# Fitting an antibody to a charged face of a TldD/PmbA family protein

How can a binder cover a surface where acids and bases lie among aromatic and aliphatic side chains? Covering the nonpolar groups is favorable, but it also strips water from nearby charges. That is the problem facing an antibody Fv at this site on a TldD/PmbA family protein from Caulobacter. Every structure and binding outcome described here is predicted by computation, not measured.

Target sequence: MTKEEIDKLLDEMAAEAAAKGDDDLRPGLIYLNDRLYGTEIRTETISAVRGQRYRGIRVFVARGYDTRVITRKETAGLEVGAFEDLTPLD

Starting design: VH: QVQLVQSGAEVKKPGASVKVSCKASGYNFTVFDIHWVRQAPGQGLEWMGYIYPKSGETKYAQNFQDRVTMTRDTSISTAYMELSRLRSDDTAVYYCARAKSPEAFAKRFAYWGQGTTVTVSS VL: DIVMSQSPSSLSASVGDRVTITCKSSQSLLSDYTNENDLAWYQQKPGKSPKLLIYWASTRASGVPDRFSGSGSGTDFTLTISSLQPEDFATYYCQQYYDLNTFGQGTKLEIK

Co-folded model of the target and the binder:
Amino acid sequence: MTKEEIDKLLDEMAAEAAAKGDDDLRPGLIYLNDRLYGTEIRTETISAVRGQRYRGIRVFVARGYDTRVITRKETAGLEVGAFEDLTPLD
Amino acid sequence: QVQLVQSGAEVKKPGASVKVSCKASGYNFTVFDIHWVRQAPGQGLEWMGYIYPKSGETKYAQNFQDRVTMTRDTSISTAYMELSRLRSDDTAVYYCARAKSPEAFAKRFAYWGQGTTVTVSS
Amino acid sequence: DIVMSQSPSSLSASVGDRVTITCKSSQSLLSDYTNENDLAWYQQKPGKSPKLLIYWASTRASGVPDRFSGSGSGTDFTLTISSLQPEDFATYYCQQYYDLNTFGQGTKLEIK
Repeated sequence: MTKEEIDKLLDEMAAEAAAKGDDDLRPGLIYLNDRLYGTEIRTETISAVRGQRYRGIRVFVARGYDTRVITRKETAGLEVGAFEDLTPLD
Repeated sequence: QVQLVQSGAEVKKPGASVKVSCKASGYNFTVFDIHWVRQAPGQGLEWMGYIYPKSGETKYAQNFQDRVTMTRDTSISTAYMELSRLRSDDTAVYYCARAKSPEAFAKRFAYWGQGTTVTVSS
Repeated sequence: DIVMSQSPSSLSASVGDRVTITCKSSQSLLSDYTNENDLAWYQQKPGKSPKLLIYWASTRASGVPDRFSGSGSGTDFTLTISSLQPEDFATYYCQQYYDLNTFGQGTKLEIK
């Protein structure tokens, strides 16, 4: 996935969740490919508690794996921290 | 509790294909990779690849790239590994495995299937 | 592409002995993300699935006796069994999970 494809997917997931009134469908976690990390996608490191975030969404860097985005519901059993709303693109 | 239960032993002739199944239970199947690892008699562990059930994303070890296909059926929480053009040196125990940590990319395999013996002989 | 090399390939030891098994990687396994080494150790007995012993190079998995310890960082790692028990005769594997997965070739620990 490119940065543009990731942003489109995040926005579509958030829009679907809002349209259905279902917070479980919101973006919950990004598994970010390491080739994109720090180059195309710049994450925010706010604190040890919040971890790394892109547009408010928790990021795990994934070496050798393609970028993935999963819903809040799908993070069940993962230690991702508190969910935050998706920050709009400028 | 996490369980991975594999299909039974197979005996195949050279040139055939084998498809091994791995049925998962006790967790959200769709968002954890299923990895496949084999072990020839008297040999070490050899990582073959993984499938990510939600998307069907696969990556294969280089020496299996042209002969292995990993698939899944999310409706029955089952992963599959198919190895084609079998040779006698494909005789091995085939395992499926999943990582322990909720951090899906921490690929320290804490959960293993019981193994499936595949014997390739004339 | 990360190659894992174990040493020795086999060793013989007696109950009560201290043994050391080494593992070397072709590149550093220290994660920039976690500040941990992405290195695990497994025990495998004949006819059984591998059992996770150690992860992050030095953290024991749940239920693993404290006679098993791991050490090392970067490219050089060691598994130590401080006092061998009869149930410890098995084959031991290191594994990197820094970039995809690679196992070492194994170390067979035999009774003397």

Binder residues are marked HC (heavy chain) or LC (light chain), and unmarked residues belong to the target. Numbering runs sequentially along each chain, without an antibody scheme.

## 1. What do HC Asn28 to Phe, LC Ser31 to Arg and LC Tyr33 to Arg do?

The variant scores far below the starting design and is dropped. Originally, HC Asn28 grazes Glu74, LC Ser31 grazes Arg63, and LC Tyr33 rests against Val61. The variant cannot be placed reliably, so repulsion between the new arginines and target Arg63 is only a possible cause.

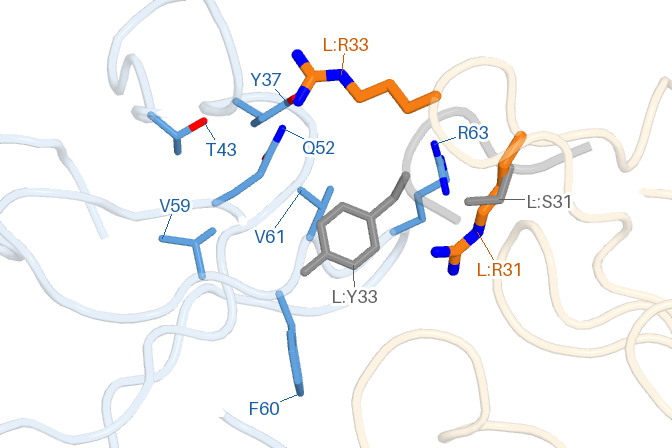
LC Tyr33 to Arg and LC Ser31 to Arg near Val61 and Arg63, with old side chains gray, new ones orange and target residues blue. These views use one predicted model apiece and draw its polar contacts as dashes; only those that persist from model to model count as bonds in the text.

## 2. How does the design fare with HC Pro102 to Leu and LC Asp32 to Glu?

It is predicted to bind more tightly than the start, and both changes are kept. LC Asp32 hardly reaches Arg63, whereas glutamate, one methylene longer, forms a salt bridge with it. HC Leu102 lies against Leu78 as the proline did. The new bridge is a plausible source of the gain, though this step does not separate the two changes.

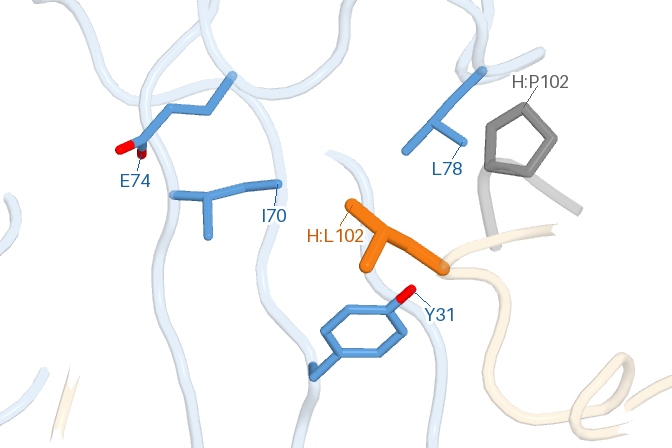
HC Pro102 to Leu beside target Tyr31, Ile70 and Leu78.

## 3. What follows from HC Asp33 to Leu and HC Glu103 to Pro?

This is a far poorer predicted binder than the best design so far, and it is set aside. HC Asp33 normally pairs with Arg68, while HC Glu103 lies against Phe60 and hydrogen-bonds through its backbone to Tyr31. No dependable complex emerges for the variant, but leucine cannot balance an arginine's charge, and proline may distort the loop.

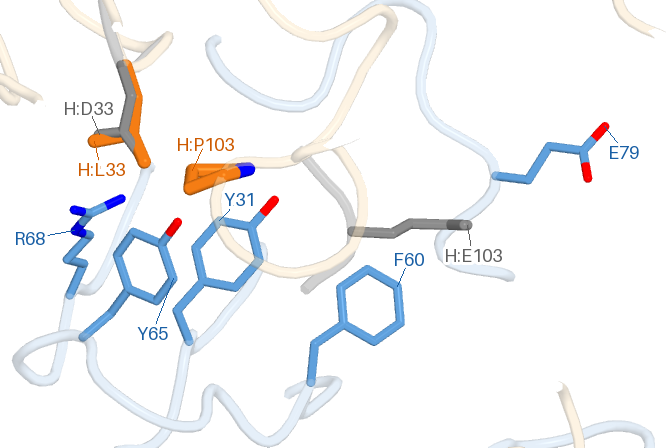
HC Glu103 to Pro and HC Asp33 to Leu near target Tyr31, Phe60 and Arg68.

## 4. What about HC Ser101 to Gly, HC Phe105 to Pro, HC Arg108 to Gly and LC Glu36 to Asn?

Together they score above the best design so far and are carried forward. HC Ser101's slight touch on Leu78 and HC Phe105's contact with Phe60 disappear, and none of the new residues steadily meets the target. Elsewhere, LC Tyr33 gains contact with Asp34, while HC Lys107 leaves both Tyr65 and the like-charged Arg68. The direct contacts do not explain the gain, although a reshaped loop with less repulsion might.

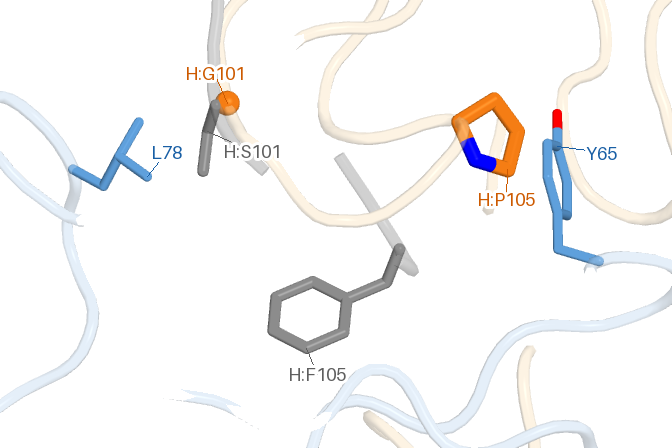
HC Phe105 to Pro and HC Ser101 to Gly with target Tyr65 and Leu78.

## 5. Where do HC Tyr52 to Gln, HC Lys107 to His and LC Tyr33 to Val lead?

Predicted binding is much weaker, so the step 4 design stays. In that design, HC Tyr52 lies against Arg68, LC Tyr33 spans Asp34, Tyr37, Val61 and Arg63, and HC Lys107 has no lasting contact. The variant's placement is uncertain, but losing two broad rings probably costs considerable packing.

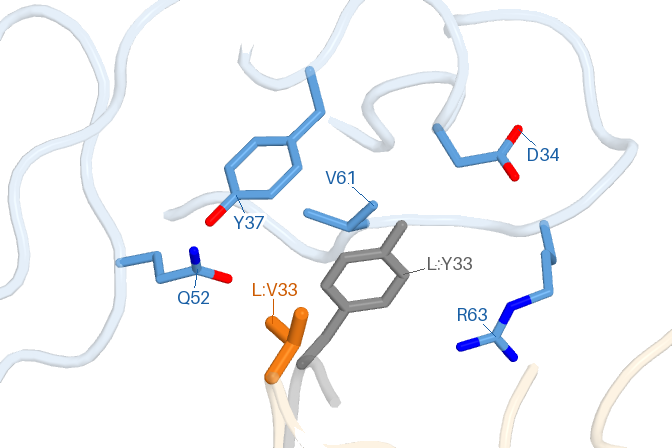
LC Tyr33 to Val among target Asp34, Tyr37, Val61 and Arg63.

## 6. What comes of HC Lys54 to Arg, HC Glu57 to His and HC Leu102 to Val?

The result scores far below the best design so far and is discarded. HC Arg54 keeps the bridge to Glu74 and adds a hydrogen bond to the Val69 backbone. HC Val102 retains Leu78 but trades Tyr31 for Ile70.

HC His57 still touches Asp66, yet lacks the glutamate's bond to that residue's backbone and its bridge to Arg68. HC Lys59 also loses its bridge to Asp66. These polar losses may outweigh the new contacts.

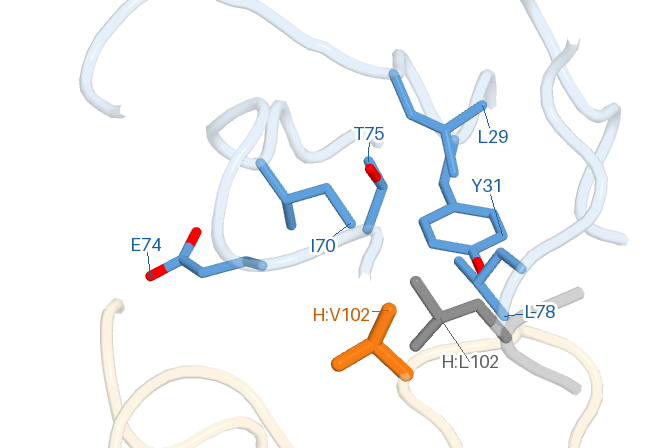
HC Leu102 to Val near target Tyr31, Ile70 and Leu78.

## 7. How do HC Phe32 to Ile, HC Tyr52 to Asp, HC Pro105 to Val and LC Asp38 to Ser turn out?

They make a much poorer predicted binder, and none is kept. Beforehand, HC Phe32 meets Leu78 and HC Tyr52 meets Arg68, while the other two positions have little or no contact. Aspartate could in principle pair with Arg68, but there is no trustworthy bound structure to show this. Lost aromatic packing is a reasonable suspect.

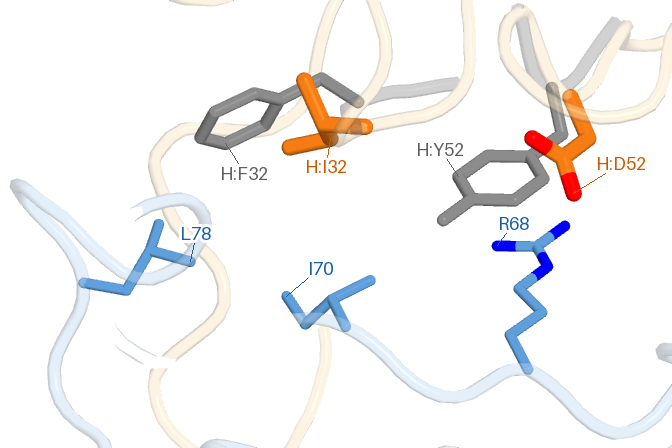
HC Tyr52 to Asp and HC Phe32 to Ile beside target Arg68, Ile70 and Leu78.

## 8. What is the effect of HC Thr58 to Ile, HC Lys107 to Thr and LC Asp99 to Asn?

The variant is predicted to bind more tightly and becomes the best design so far. None of the old residues steadily contacts the target, and of the new ones only LC Asn99 brushes it, at Arg63 and Gly64.

The benefit may be indirect, through the third heavy-chain binding loop. There, HC Glu103 gains a salt bridge with Arg58, HC Pro105 settles against Tyr31, and HC Leu102 shifts from Tyr31 and Leu78 to Glu79.

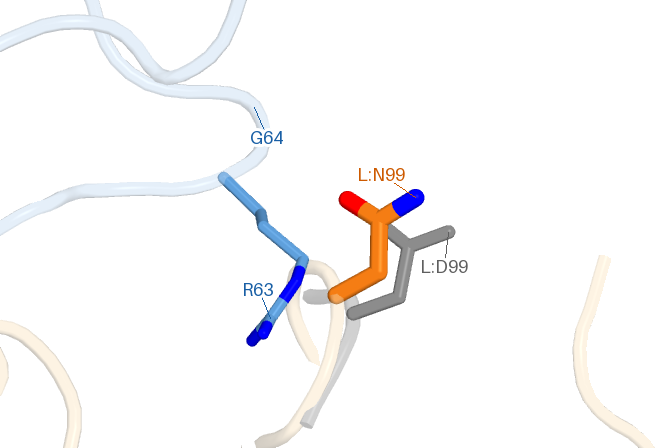
LC Asp99 to Asn next to target Arg63 and Gly64.

## 9. What happens with HC Tyr50 to Arg, HC Glu57 to Asp, HC Ala106 to Leu and LC Tyr33 to Phe?

This step scores below the best design so far and is not adopted. HC Arg50 keeps contact with Tyr65 and bonds to the Gly64 backbone, but brings positive charge near Arg68. The shorter HC Asp57 still bridges to Arg68 while missing the Asp66 backbone. HC Leu106 remains peripheral, and LC Phe33 preserves the tyrosine's contacts. With bridges to Asp66 and Arg58 also lost elsewhere, disturbed polar pairing seems the likeliest cause.

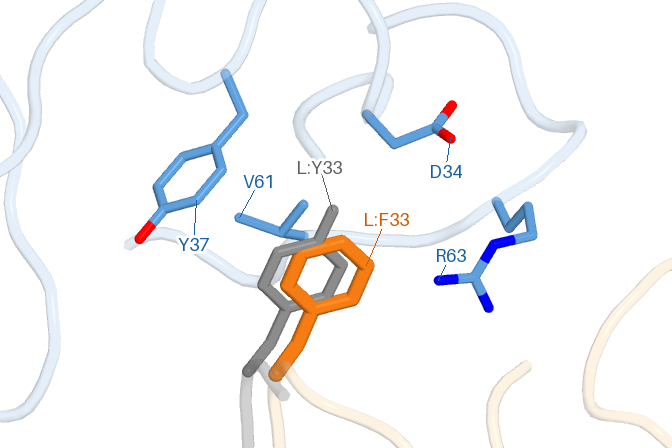
LC Tyr33 to Phe against target Asp34, Tyr37, Val61 and Arg63.

## 10. What do HC Thr30 to Arg, HC Val31 to Tyr and LC Leu100 to His bring?

They are predicted to weaken binding greatly and are dropped. HC Tyr31 keeps the valine's contact with Glu74 and adds a hydrogen bond, while HC Arg30 loses the threonine's faint touch there. LC His100 gives up the leucine's packing against Gly64 and Tyr65, and HC Glu103 loses its Arg58 bridge. The added bond apparently cannot repay these losses.

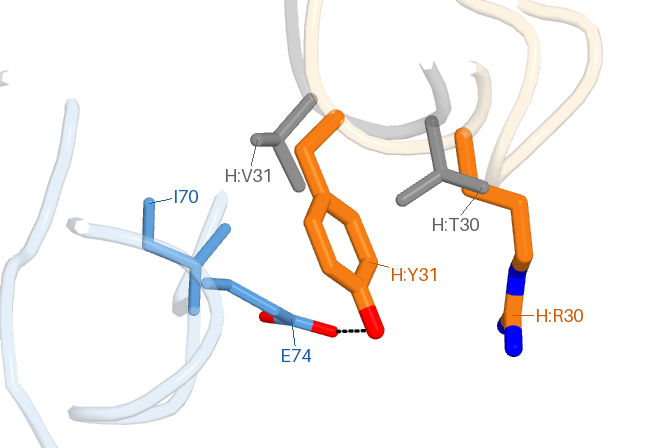
HC Val31 to Tyr and HC Thr30 to Arg near target Ile70 and Glu74.

## 11. How about HC Asp33 to Ile, HC Tyr50 to Arg, LC Tyr33 to Met and LC Asn99 to Asp?

The combination scores far below the best design so far, which stands. It removes an acidic partner of Arg68 and the rings that meet Tyr65 and the Val61 patch, and it reverses one change from step 8. The new contacts cannot be assigned with confidence, but losing an acid while adding a base plausibly disfavors burial of Arg68.

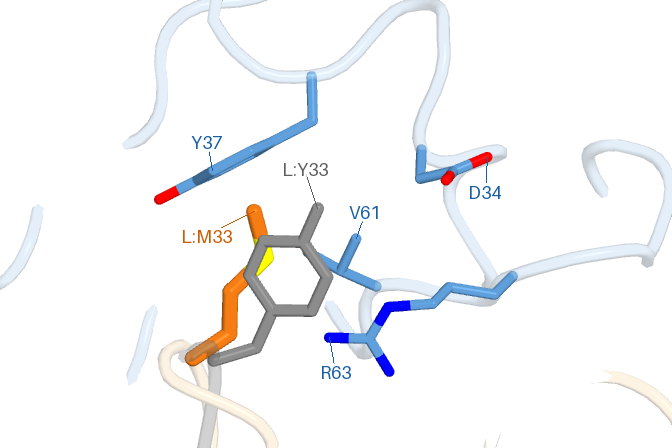
LC Tyr33 to Met with target Asp34, Tyr37, Val61 and Arg63.

## 12. What results from HC Gly101 to Met, HC Glu103 to Val and LC Tyr33 to Trp?

A poorer predicted binder results, and it is left behind. LC Trp33 covers the same residues as the tyrosine, while HC Met101 loses the glycine's light contact with Gly77 and Leu78. HC Val103 meets Tyr31 instead of Phe60 and has no charge to pair with Arg58, which may account for the decline.

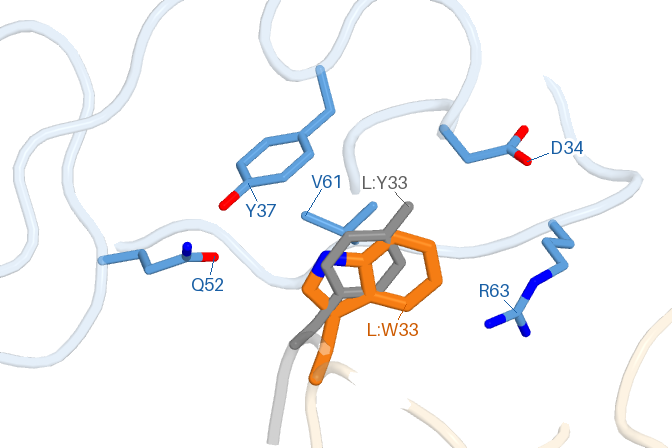
LC Tyr33 to Trp beside target Asp34, Tyr37, Val61 and Arg63.

## 13. How does the design respond to HC Glu57 to Tyr and HC Gly101 to Met?

It is predicted to bind more weakly, so neither change stays. HC Tyr57 rests against Asp66 without the glutamate's backbone bond or Arg68 bridge, and HC Met101 only skims Leu78. Bridges to Asp66 and Arg58 vanish too. New packing around Tyr65 and a bond to the Gly64 backbone seem insufficient to compensate.

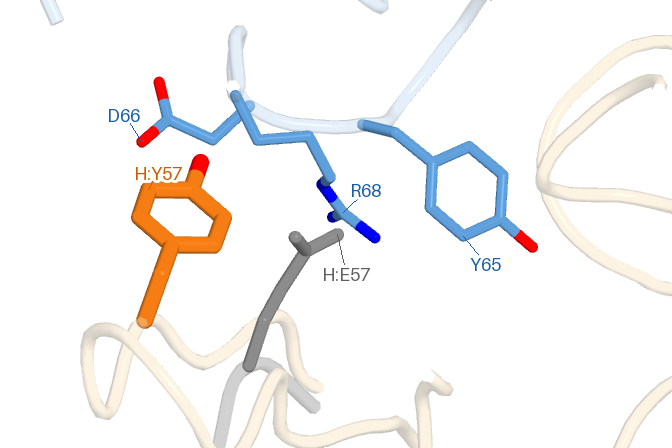
HC Glu57 to Tyr near target Tyr65, Asp66 and Arg68.

## 14. What do LC Ser31 to Ile and LC Glu32 to Arg do?

The pair scores below the best design so far and is dropped. LC Ile31 grazes Arg63 as the serine did, but reversing the charge at LC position 32 removes its salt bridge. LC Tyr33 also loses Asp34 and Arg63, and LC Tyr98 loses its backbone bond to Arg63. Together with step 2, this suggests that glutamate holds the target arginine where its neighbors can engage it.

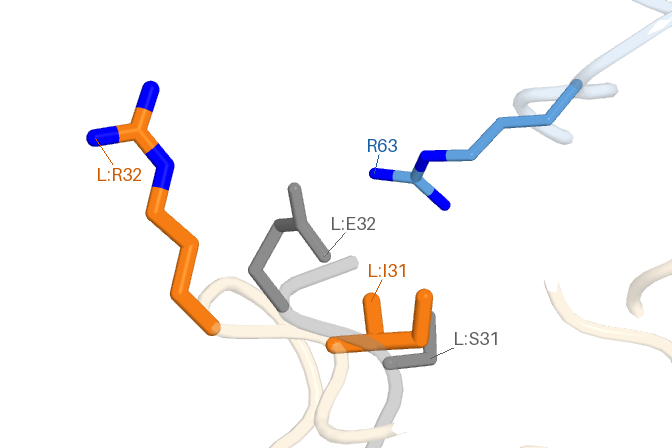
LC Glu32 to Arg and LC Ser31 to Ile beside target Arg63.

## 15. Where do HC Glu57 to Arg, HC Ala104 to Lys, LC Ser31 to Lys and LC Glu32 to Tyr lead?

They give a far poorer predicted binder and are not kept. The replaced glutamates pair with Arg68 and Arg63, whereas the alanine and serine have little or no contact. No reliable binding arrangement is found. Removing both acids and adding bases probably sets the binder against the target's arginines.

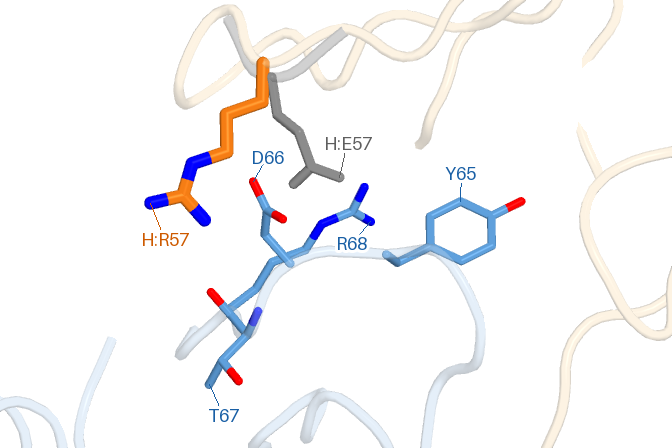
HC Glu57 to Arg near target Tyr65, Asp66 and Arg68.

## Which design comes out best?

The step 8 design, carrying the changes from steps 2, 4 and 8, scores far above the start. Its interface is predicted with moderate confidence.

Final design: VH: QVQLVQSGAEVKKPGASVKVSCKASGYNFTVFDIHWVRQAPGQGLEWMGYIYPKSGEIKYAQNFQDRVTMTRDTSISTAYMELSRLRSDDTAVYYCARAKGLEAPATGFAYWGQGTTVTVSS VL: DIVMSQSPSSLSASVGDRVTITCKSSQSLLSEYTNNNDLAWYQQKPGKSPKLLIYWASTRASGVPDRFSGSGSGTDFTLTISSLQPEDFATYYCQQYYNLNTFGQGTKLEIK

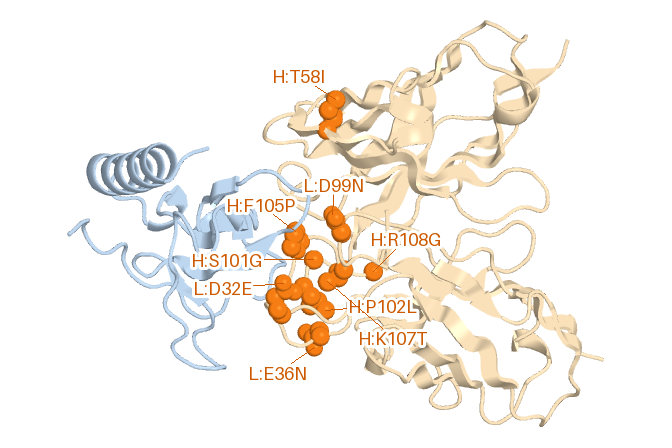
The final complex, with the target pale blue, the binder pale orange and side chains that differ from the start as orange spheres.

## What does this target want from a binder?

The predictions favor acids facing its arginines: HC Asp33 and HC Glu57 at Arg68, HC Glu103 at Arg58, and LC Glu32 at Arg63. Glutamate's reach appears useful at HC position 57 and LC position 32. HC Lys54 and HC Lys59 supply the opposite charge for Glu74 and Asp66.

Around these pairs, the models favor rings: HC Phe32 on Leu78, HC Tyr50 on Tyr65, HC Tyr52 on Arg68, LC Tyr98 on Arg63, and LC Tyr33 across the Val61 patch, where other aromatics keep the same contacts. LC Leu100 and HC Pro105 add nonpolar packing around Tyr65.

The predictions disfavor removing those acids, adding bases near the target's arginines, and replacing the tyrosines with nonaromatic side chains. Because every step combines changes, each single-position preference remains an inference.